The target is a PH domain-containing protein from Saprolegnia.

Target sequence: MLIHKGVLFKRGSGHGLFQRTNWKPRYFELTETHLSYYNHQGGALRGHIDVAAVDSIEMMPVDAVKTGSSASTNWRLGVCTPTRRLLLAANSEADMRAWADAFVRAAAALQRHHDRGKDTDRYVLRNA

Starting minibinder: MPFKLIIYLGFPFFTVEFEFEINDNPDVVPAFIEFIFDLYRKYKDKPEEVPEEILEEIEKFLEEYKEKYAPDYYFKARIIKKEEEEE

The predicted pose of the binder on its target:
């Protein structure tokens, strides 16, 4: 059931009058059903995302910038649902790619029952 | 519900956006990711001709990829030009 685990930096929500873009370390666990995060391994649950609600995973989103001298990195990921965009920073390119692969594998498990009649055409858009 | 992997390559004057619909065969995705980051490393210092050269590389990869890995995969790529702004 557990697909992947590890520490990622999570960008804080920055709610309220004083917008803050602090990146904070959290311990993450991904299963086929949930992405859960905690203060640390064995610590308090801070939140979760239902994997079935995820509609996209972003790698290197251009608007997810590292704040100043924080301990986070620029190896960025986004986990998107219709109501939420969870912004994460991995510890290295390899770590970012391992997490992306894990999300793809979780999504593939859910796709087993999806309609396979999708268009198979590939295309490249030219410069406008 | 289609689950998408979206990869952004930010260059000085444009962004290349790759969108890839996930199906039940995830084993092909690492090759996509490797190609995309190889493409970034190849062109990050060549701003003048990058859009057309990048399109040619993408088209070649798509033909090779389709033949070898995922003839029924759906994805698209686009180039989004940045307008110069002085602030």
């Amino acid at each position: 059931m557990l697909i992947h685990k590890g520490v990622l930096f999570k960008r804080g929500s920055g709610h309220g009058l004083f917008q803050r873009t602090n990146w904070k370390p959290r311990y993450f666990e991904l299963t086929e059903t949930h992405l859960s995060y905690y203060n640390h391994q064995g610590g308090a649950l801070r939140g979760h995302i239902d994997v079935a609600a995820v509609d996209s995973i972003e790698m290197m989103p251009v608007d997810a910038v590292k704040t100043g001298s924080s301990a986070s990195t620029n190896w960025r990921l986004g986990v998107c649902t219709p109501t939420r965009r969870l912004l994460l920073a991995a510890n290295s390119e390899a770590d970012m790619r391992a997490w992306a692969d894990a999300f793809v594998r979780a999504a593939a498990a859910l796709q087993r029952h999806h309609d396979r009649g999708k268009d198979t055409d590939r295309y490249v858009l030219r410069n406008a | 519900m289609p689950f998408k992997l979206i990869i952004y390559l930010g260059f000085p004057f444009f962004t290349v956006e790759f969108e890839f619909e996930i199906n039940d065969n995830p084993d092909v995705v690492p090759a996509f990711i490797e190609f995309i980051f190889d493409l970034y490393r190849k062109y990050k210092d060549k701003p003048e001709e990058v859009p057309e050269e990048i399109l040619e590389e993408i088209e070649k990869f798509l033909e090779e990829y389709k033949e070898k890995y995922a003839p029924d995969y759906y994805f698209k790529a686009r180039i989004i030009k940045k307008e110069e702004e002085e602030e």

All structures here are predictions, and every binding outcome is computed from them rather than measured.

## Step 1: D24S, E34A, Y65S

The starting design is the first template. Its loop residue D24 rests against target R112, E34 in the first helix forms a salt bridge with target R97, and Y65 makes no lasting contact.

With all three edits, the rank is about the same, and the template stays. S24 lets go of the target and A34 only grazes R97, suggesting that neither charged contact is essential.

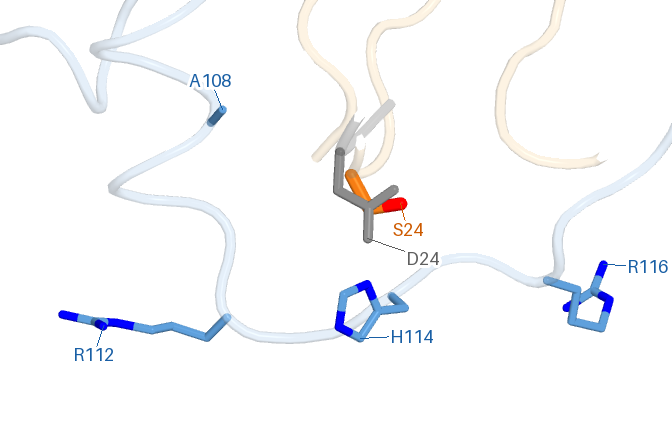
D24S near target R112 and H114, with the old side chain gray, the new one orange and target residues blue. Throughout, dashed lines are the polar contacts of just the one model drawn; the text follows the consensus of the predictions, so the two can differ.

## Step 2: I6Y, A77S, R78Q

I6, in the binder's first strand, makes backbone hydrogen bonds to target I57 and M59. In the third strand, A77 brushes target Y123 and R78 leans on L125.

Predicted binding is essentially unchanged, so nothing is kept. Y6 preserves the pairing and adds contact with target S56 and E58, while Q78 loses L125. Backbone bonding probably explains why a different side chain fits at position 6.

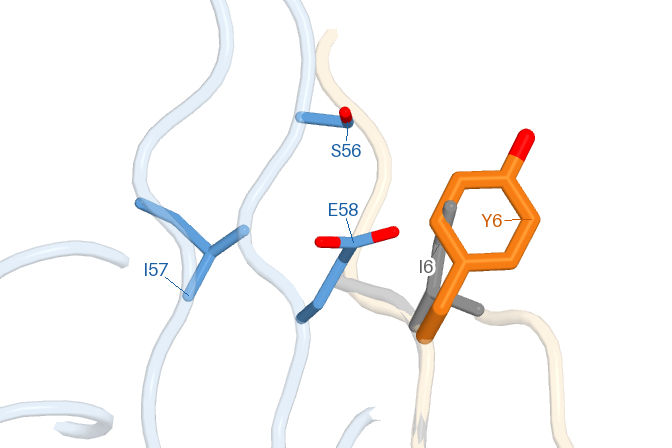
I6Y beside target S56, I57 and E58.

## Step 3: I6K, L9G, K76E

Binder I6 pairs with the target strand, L9 has no stable target contact, and K76 lies against target Y123.

This variant ranks far lower and is discarded. K6 still pairs and reaches target E58, but the binder shifts, losing Y123 and the contact between its I22 and target V104. Glycine may loosen the binding strand, though no edit is tested alone.

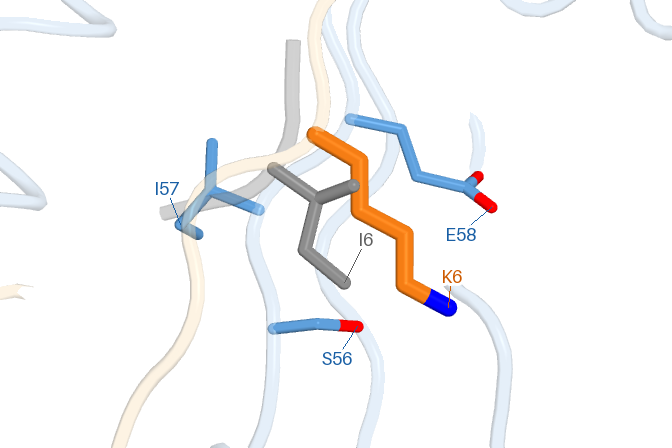
I6K alongside target S56, I57 and E58.

## Step 4: F3V, L5W, D24E, A77I

Binder loop residue F3 fills a largely hydrophobic patch formed by target V54, S56, I57 and A107. L5 contacts target I57 and M59, D24 meets R112, and A77 skims Y123.

The predicted effect is neutral, leaving the template in place. In a different pose, W5 takes over much of the patch, perhaps compensating for the departure of V3. E24 keeps R112 but approaches the like-charged target D115.

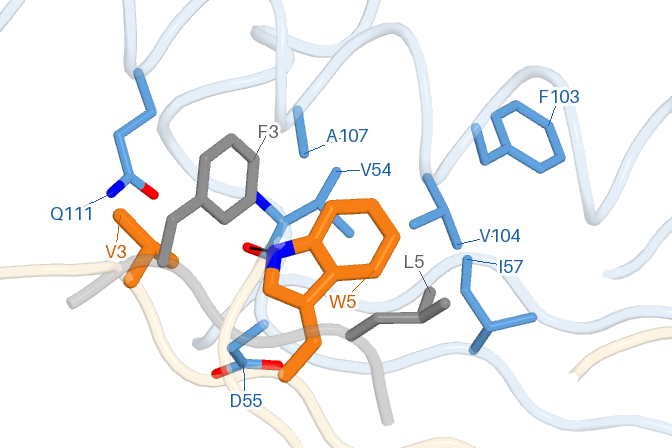
L5W and F3V near target V54, I57 and A107, with the old binder overlaid on the new pose.

## Step 5: M1N, I7G, F37I, Y74F

Binder I7 and helix residue F37 both press on target M59, with F37 also covering M60 and M96. M1 and Y74 touch the target only lightly.

The edits are predicted to destabilize the complex and are dropped. G7 hardly reaches M59, and I37 contacts only E93 and M96. Stripping hydrophobic cover from the target's methionines is a plausible cause.

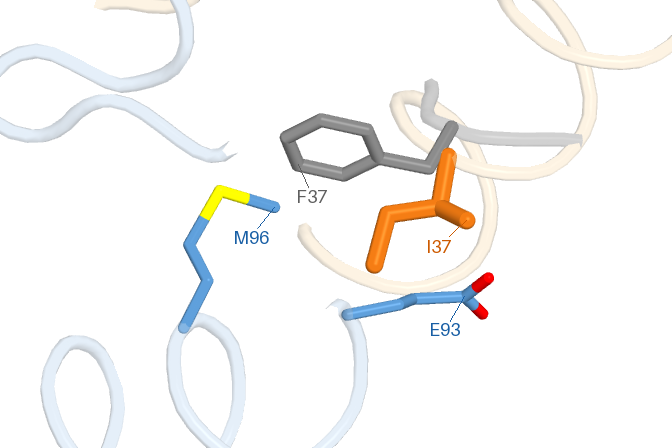
F37I facing target E93 and M96, with the old binder superimposed.

## Step 6: K4R, R41H, P51S

Binder K4 pairs through its backbone with target D55 and I57. R41, in the first helix, forms a salt bridge with target E93, while P51 is off the interface.

The variant outperforms the template in silico and replaces it. R4 keeps the pairing, and H41 both hydrogen-bonds to E93 and sits against it. That snug polar fit may help, as might removing proline from the second helix.

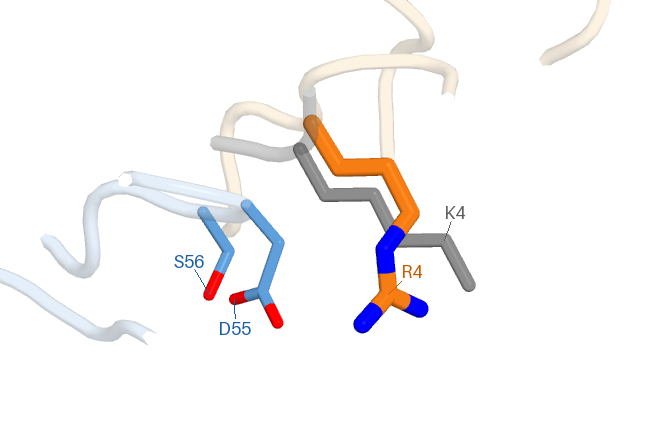
K4R next to target D55 and S56.

## Step 7: F3V, Y8G, I22V, A70L

Binder F3 occupies the hydrophobic patch, Y8 spreads over target E58, M60, P61 and V62, and I22 touches V104. A70 has no regular partner.

The rank barely moves, and the template holds. V3 stays in the patch, V22 keeps V104, and G8 retains only its backbone bond to M59. The tyrosine ring appears dispensable here.

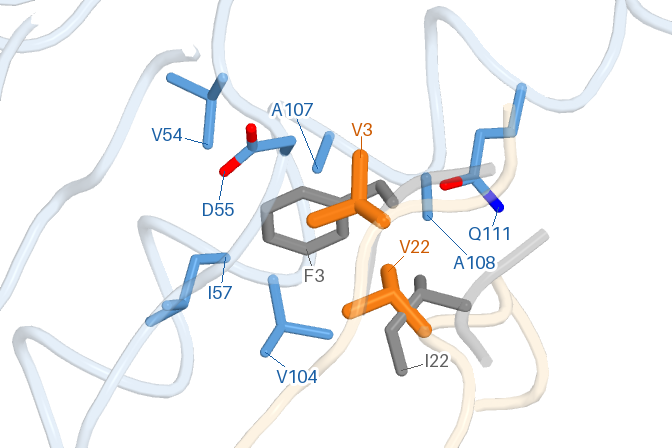
F3V and I22V near target V54, I57, V104 and A107.

## Step 8: F3H, E52S

Binder F3 lies among target V54, I57 and A107, whereas E52, in the second helix, makes no persistent contact.

The two designs perform alike in silico, so the edits are set aside. H3 leaves the patch for a backbone hydrogen bond to target Q111, and binder I6 replaces R4 in pairing with D55. The contacts do not explain why this costs so little.

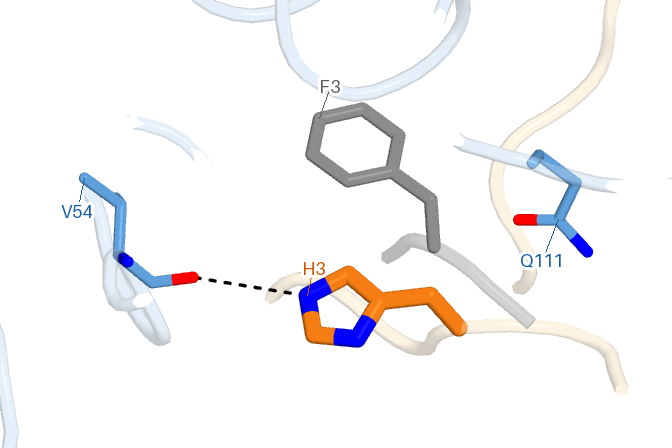
F3H near target V54 and Q111, with the old binder overlaid.

## Step 9: L5I, I6K

Binder L5 contacts target I57, M59 and V104, and I6 supplies backbone bonds to I57 and M59.

Predicted binding is stronger, making this the new template. I5 keeps I57 and V104, while K6 still pairs and also lies against target E58. Isoleucine favors strands, and lysine complements the nearby acid. Either could help, and I6K evidently need not be harmful, despite step 3.

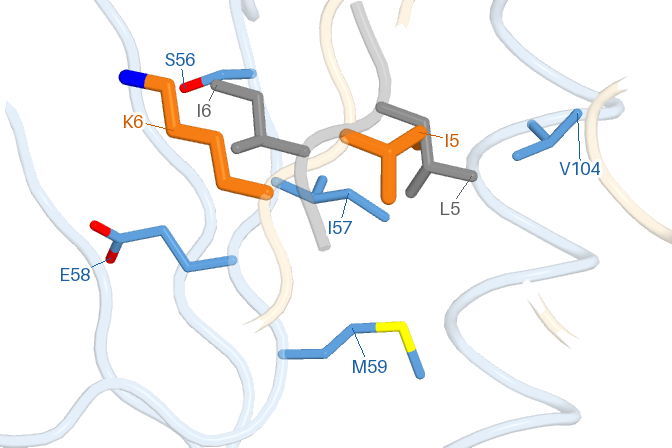
I6K and L5I along target S56 to M59 and V104.

## Step 10: F3L, R4V, I7F, N25W

Binder F3 sits in the patch, R4 pairs with target D55 and I57, and I7 rests on M59. N25 lacks a steady partner.

The predicted effect is negative, and the template is retained. The strand slips two residues, so K6 now pairs with D55 and Y8 with I57. F7 lands on I57 and V104, while L3 and V4 scarcely touch the target. This changed register probably contributes to the loss.

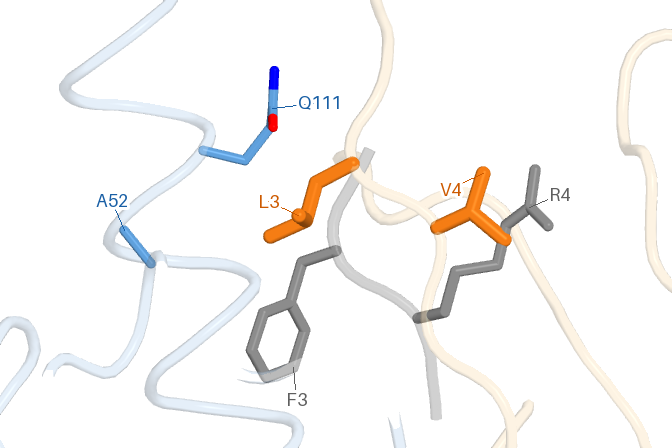
F3L and R4V near target A52 and Q111, with the old binder superimposed.

## Step 11: P2A, I5Y

Binder P2 grazes target D55, and I5 nestles against I57 and V104.

This pair underperforms in silico and is rejected. Y5 claims target V54, I57 and A107, contacts that F3 loses. As in step 4, a large aromatic at position 5 seems to displace residue 3, this time with less compensation.

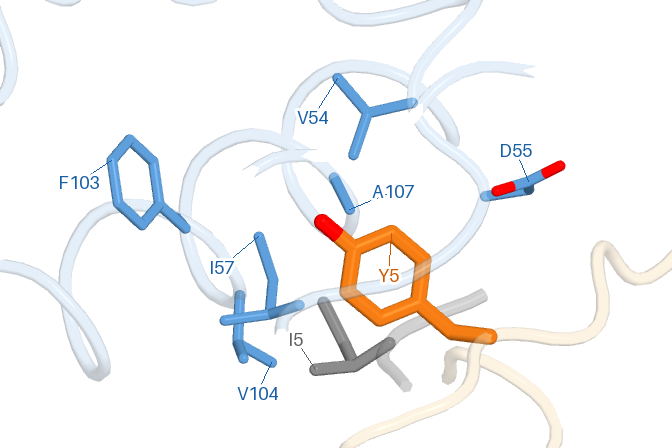
I5Y among target V54, I57 and A107, with the old binder overlaid.

## Step 12: K6I, H41Y

Binder K6 lies against target E58, and H41 hydrogen-bonds to target E93.

The design ranks about level with the template, which remains. I6 and Y41 both reproduce the old contacts. Position 6 apparently needs no positive charge, and either hydrogen-bonding ring can serve at 41.

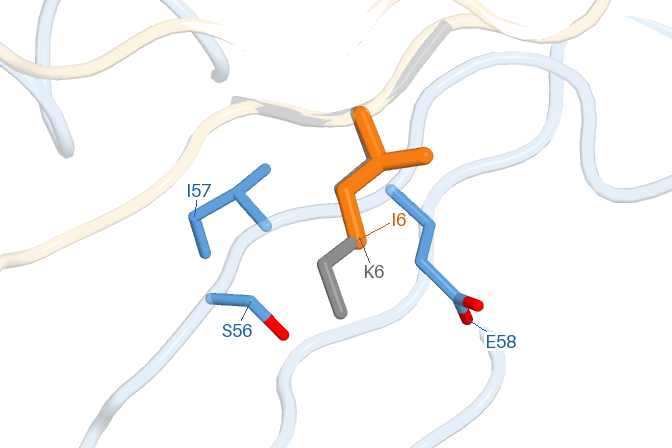
K6I beside target S56, I57 and E58, with the old binder superimposed.

## Step 13: R4E, K6M, Y8V, H41Y

Binder R4, K6 and Y8 pair with the target strand from D55 to M59, and H41 engages target E93.

Predicted binding is much weaker, so none of these edits is kept. Y41 holds E93, but the strand slips two residues, leaving E4 barely in contact, and binder F37 loses M59. Repulsion between E4 and target D55 may encourage the slide.

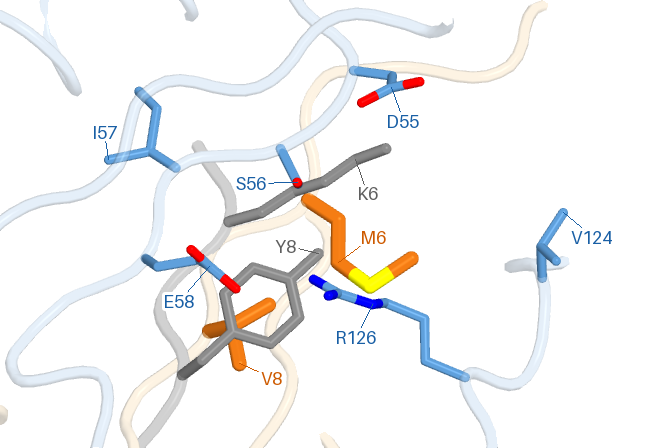
Y8V and K6M along target D55 to E58, with the old binder overlaid.

## Step 14: F3L, G10D, F14N, P30K

Binder F3 occupies the patch around target V54 and A107. G10 and F14, in strands, and P30, in the first helix, have no stable target contacts.

Together the edits are predicted to stabilize the complex, and they enter the template. Unlike in step 10, L3 fills the patch, also reaching target D55, while D10 touches V62. These added contacts may help, as may a proline-free position 30.

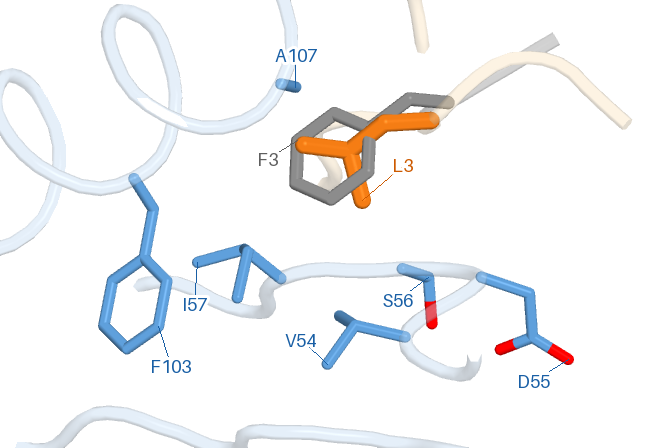
F3L among target V54, D55, I57 and A107.

## Step 15: R4M, K6R, I22V, Y40H

Binder R4 and K6 pair with the target strand, I22 meets target V104, and Y40 brushes W75 and E93.

There is no clear predicted effect, and the template stands. M4 and R6 preserve the backbone bonds, V22 keeps V104, and H40 remains marginal. Maintaining the register seems more important than the charge at position 4.

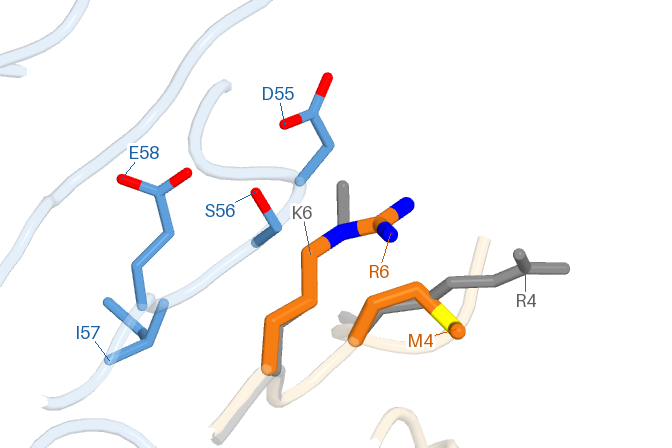
K6R and R4M opposite target D55 to E58.

## Step 16: R4K, K6R, N23L, P26H

Binder R4 and K6 again supply backbone bonds, with K6 also touching target E58. N23 skims target Q111, and P26 has no steady contact in this template.

The variant ranks lower and is not adopted. Pairing survives, but R6 trades E58 for a hydrogen bond to target S56, and H26 meets R105. L23 stays peripheral. These contacts offer no clear explanation.

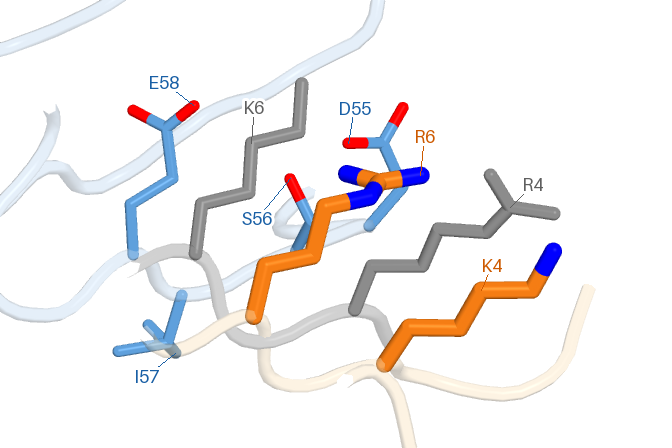
K6R and R4K beside target D55 to E58.

## Step 17: L3Q, D24V

Binder L3 covers target V54 through I57 and A107, while D24 has no consistent partner.

The predicted effect is negative, so the template is unchanged. The binder adopts a different pose, with Q3 against target Q111 and V24 grazing A108. Like histidine earlier, polar glutamine seems poorly suited to the patch, although only here does the rank fall.

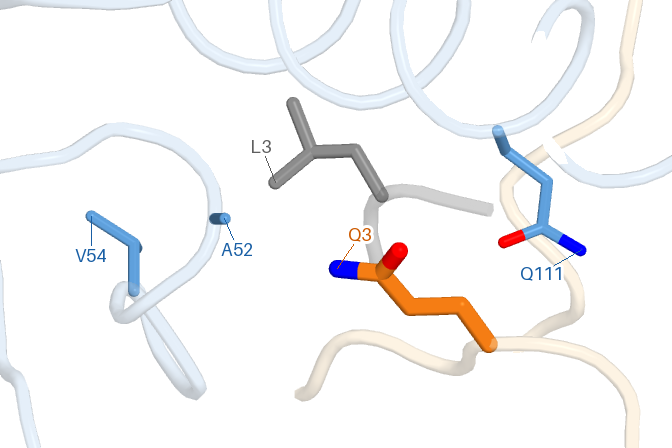
L3Q near target A52, V54 and Q111, with the old binder superimposed.

## The resulting design

The best design comes from step 14 and carries the edits of steps 6, 9 and 14. It ranks far above the start, with a confidently predicted interface.

Final sequence: MPLRIKIYLDFPFNTVEFEFEINDNPDVVKAFIEFIFDLYHKYKDKPEEVSEEILEEIEKFLEEYKEKYAPDYYFKARIIKKEEEEE

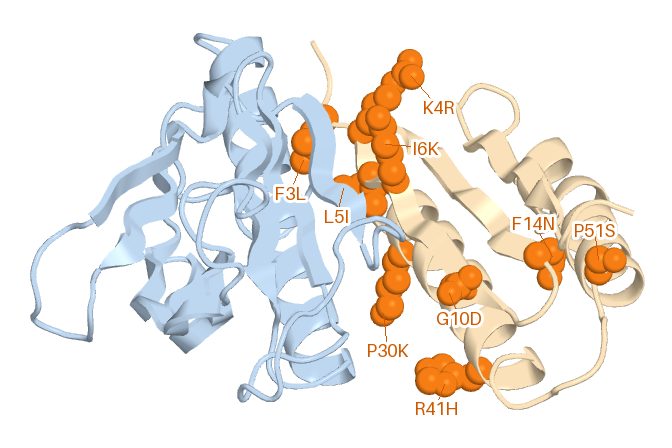
The final complex, with the target pale blue, the binder pale orange and side chains that differ from the start as orange spheres.

The predictions favor a binder strand whose positions 4, 6 and 8 pair in register with target D55, I57 and M59. These positions tolerate varied side chains, with R4, K6 and Y8 in the best design.

Hydrophobic packing surrounds this pairing: leucine at binder position 3 in the target's V54, I57 and A107 patch, isoleucines at 5 and 7 on I57 and M59, aliphatic residues at 22 and 29 on V104, and phenylalanine at 37 over M59, M60 and M96. At 41, a hydrogen-bonding ring suits target E93.

Although the edits always come in groups, the predictions argue against shrinking binder positions 7 and 37 together, placing an acid at 4, or putting glycine at 9. Polar residues at 3 and large aromatics at 5 accompany rearranged poses and bring no predicted gain.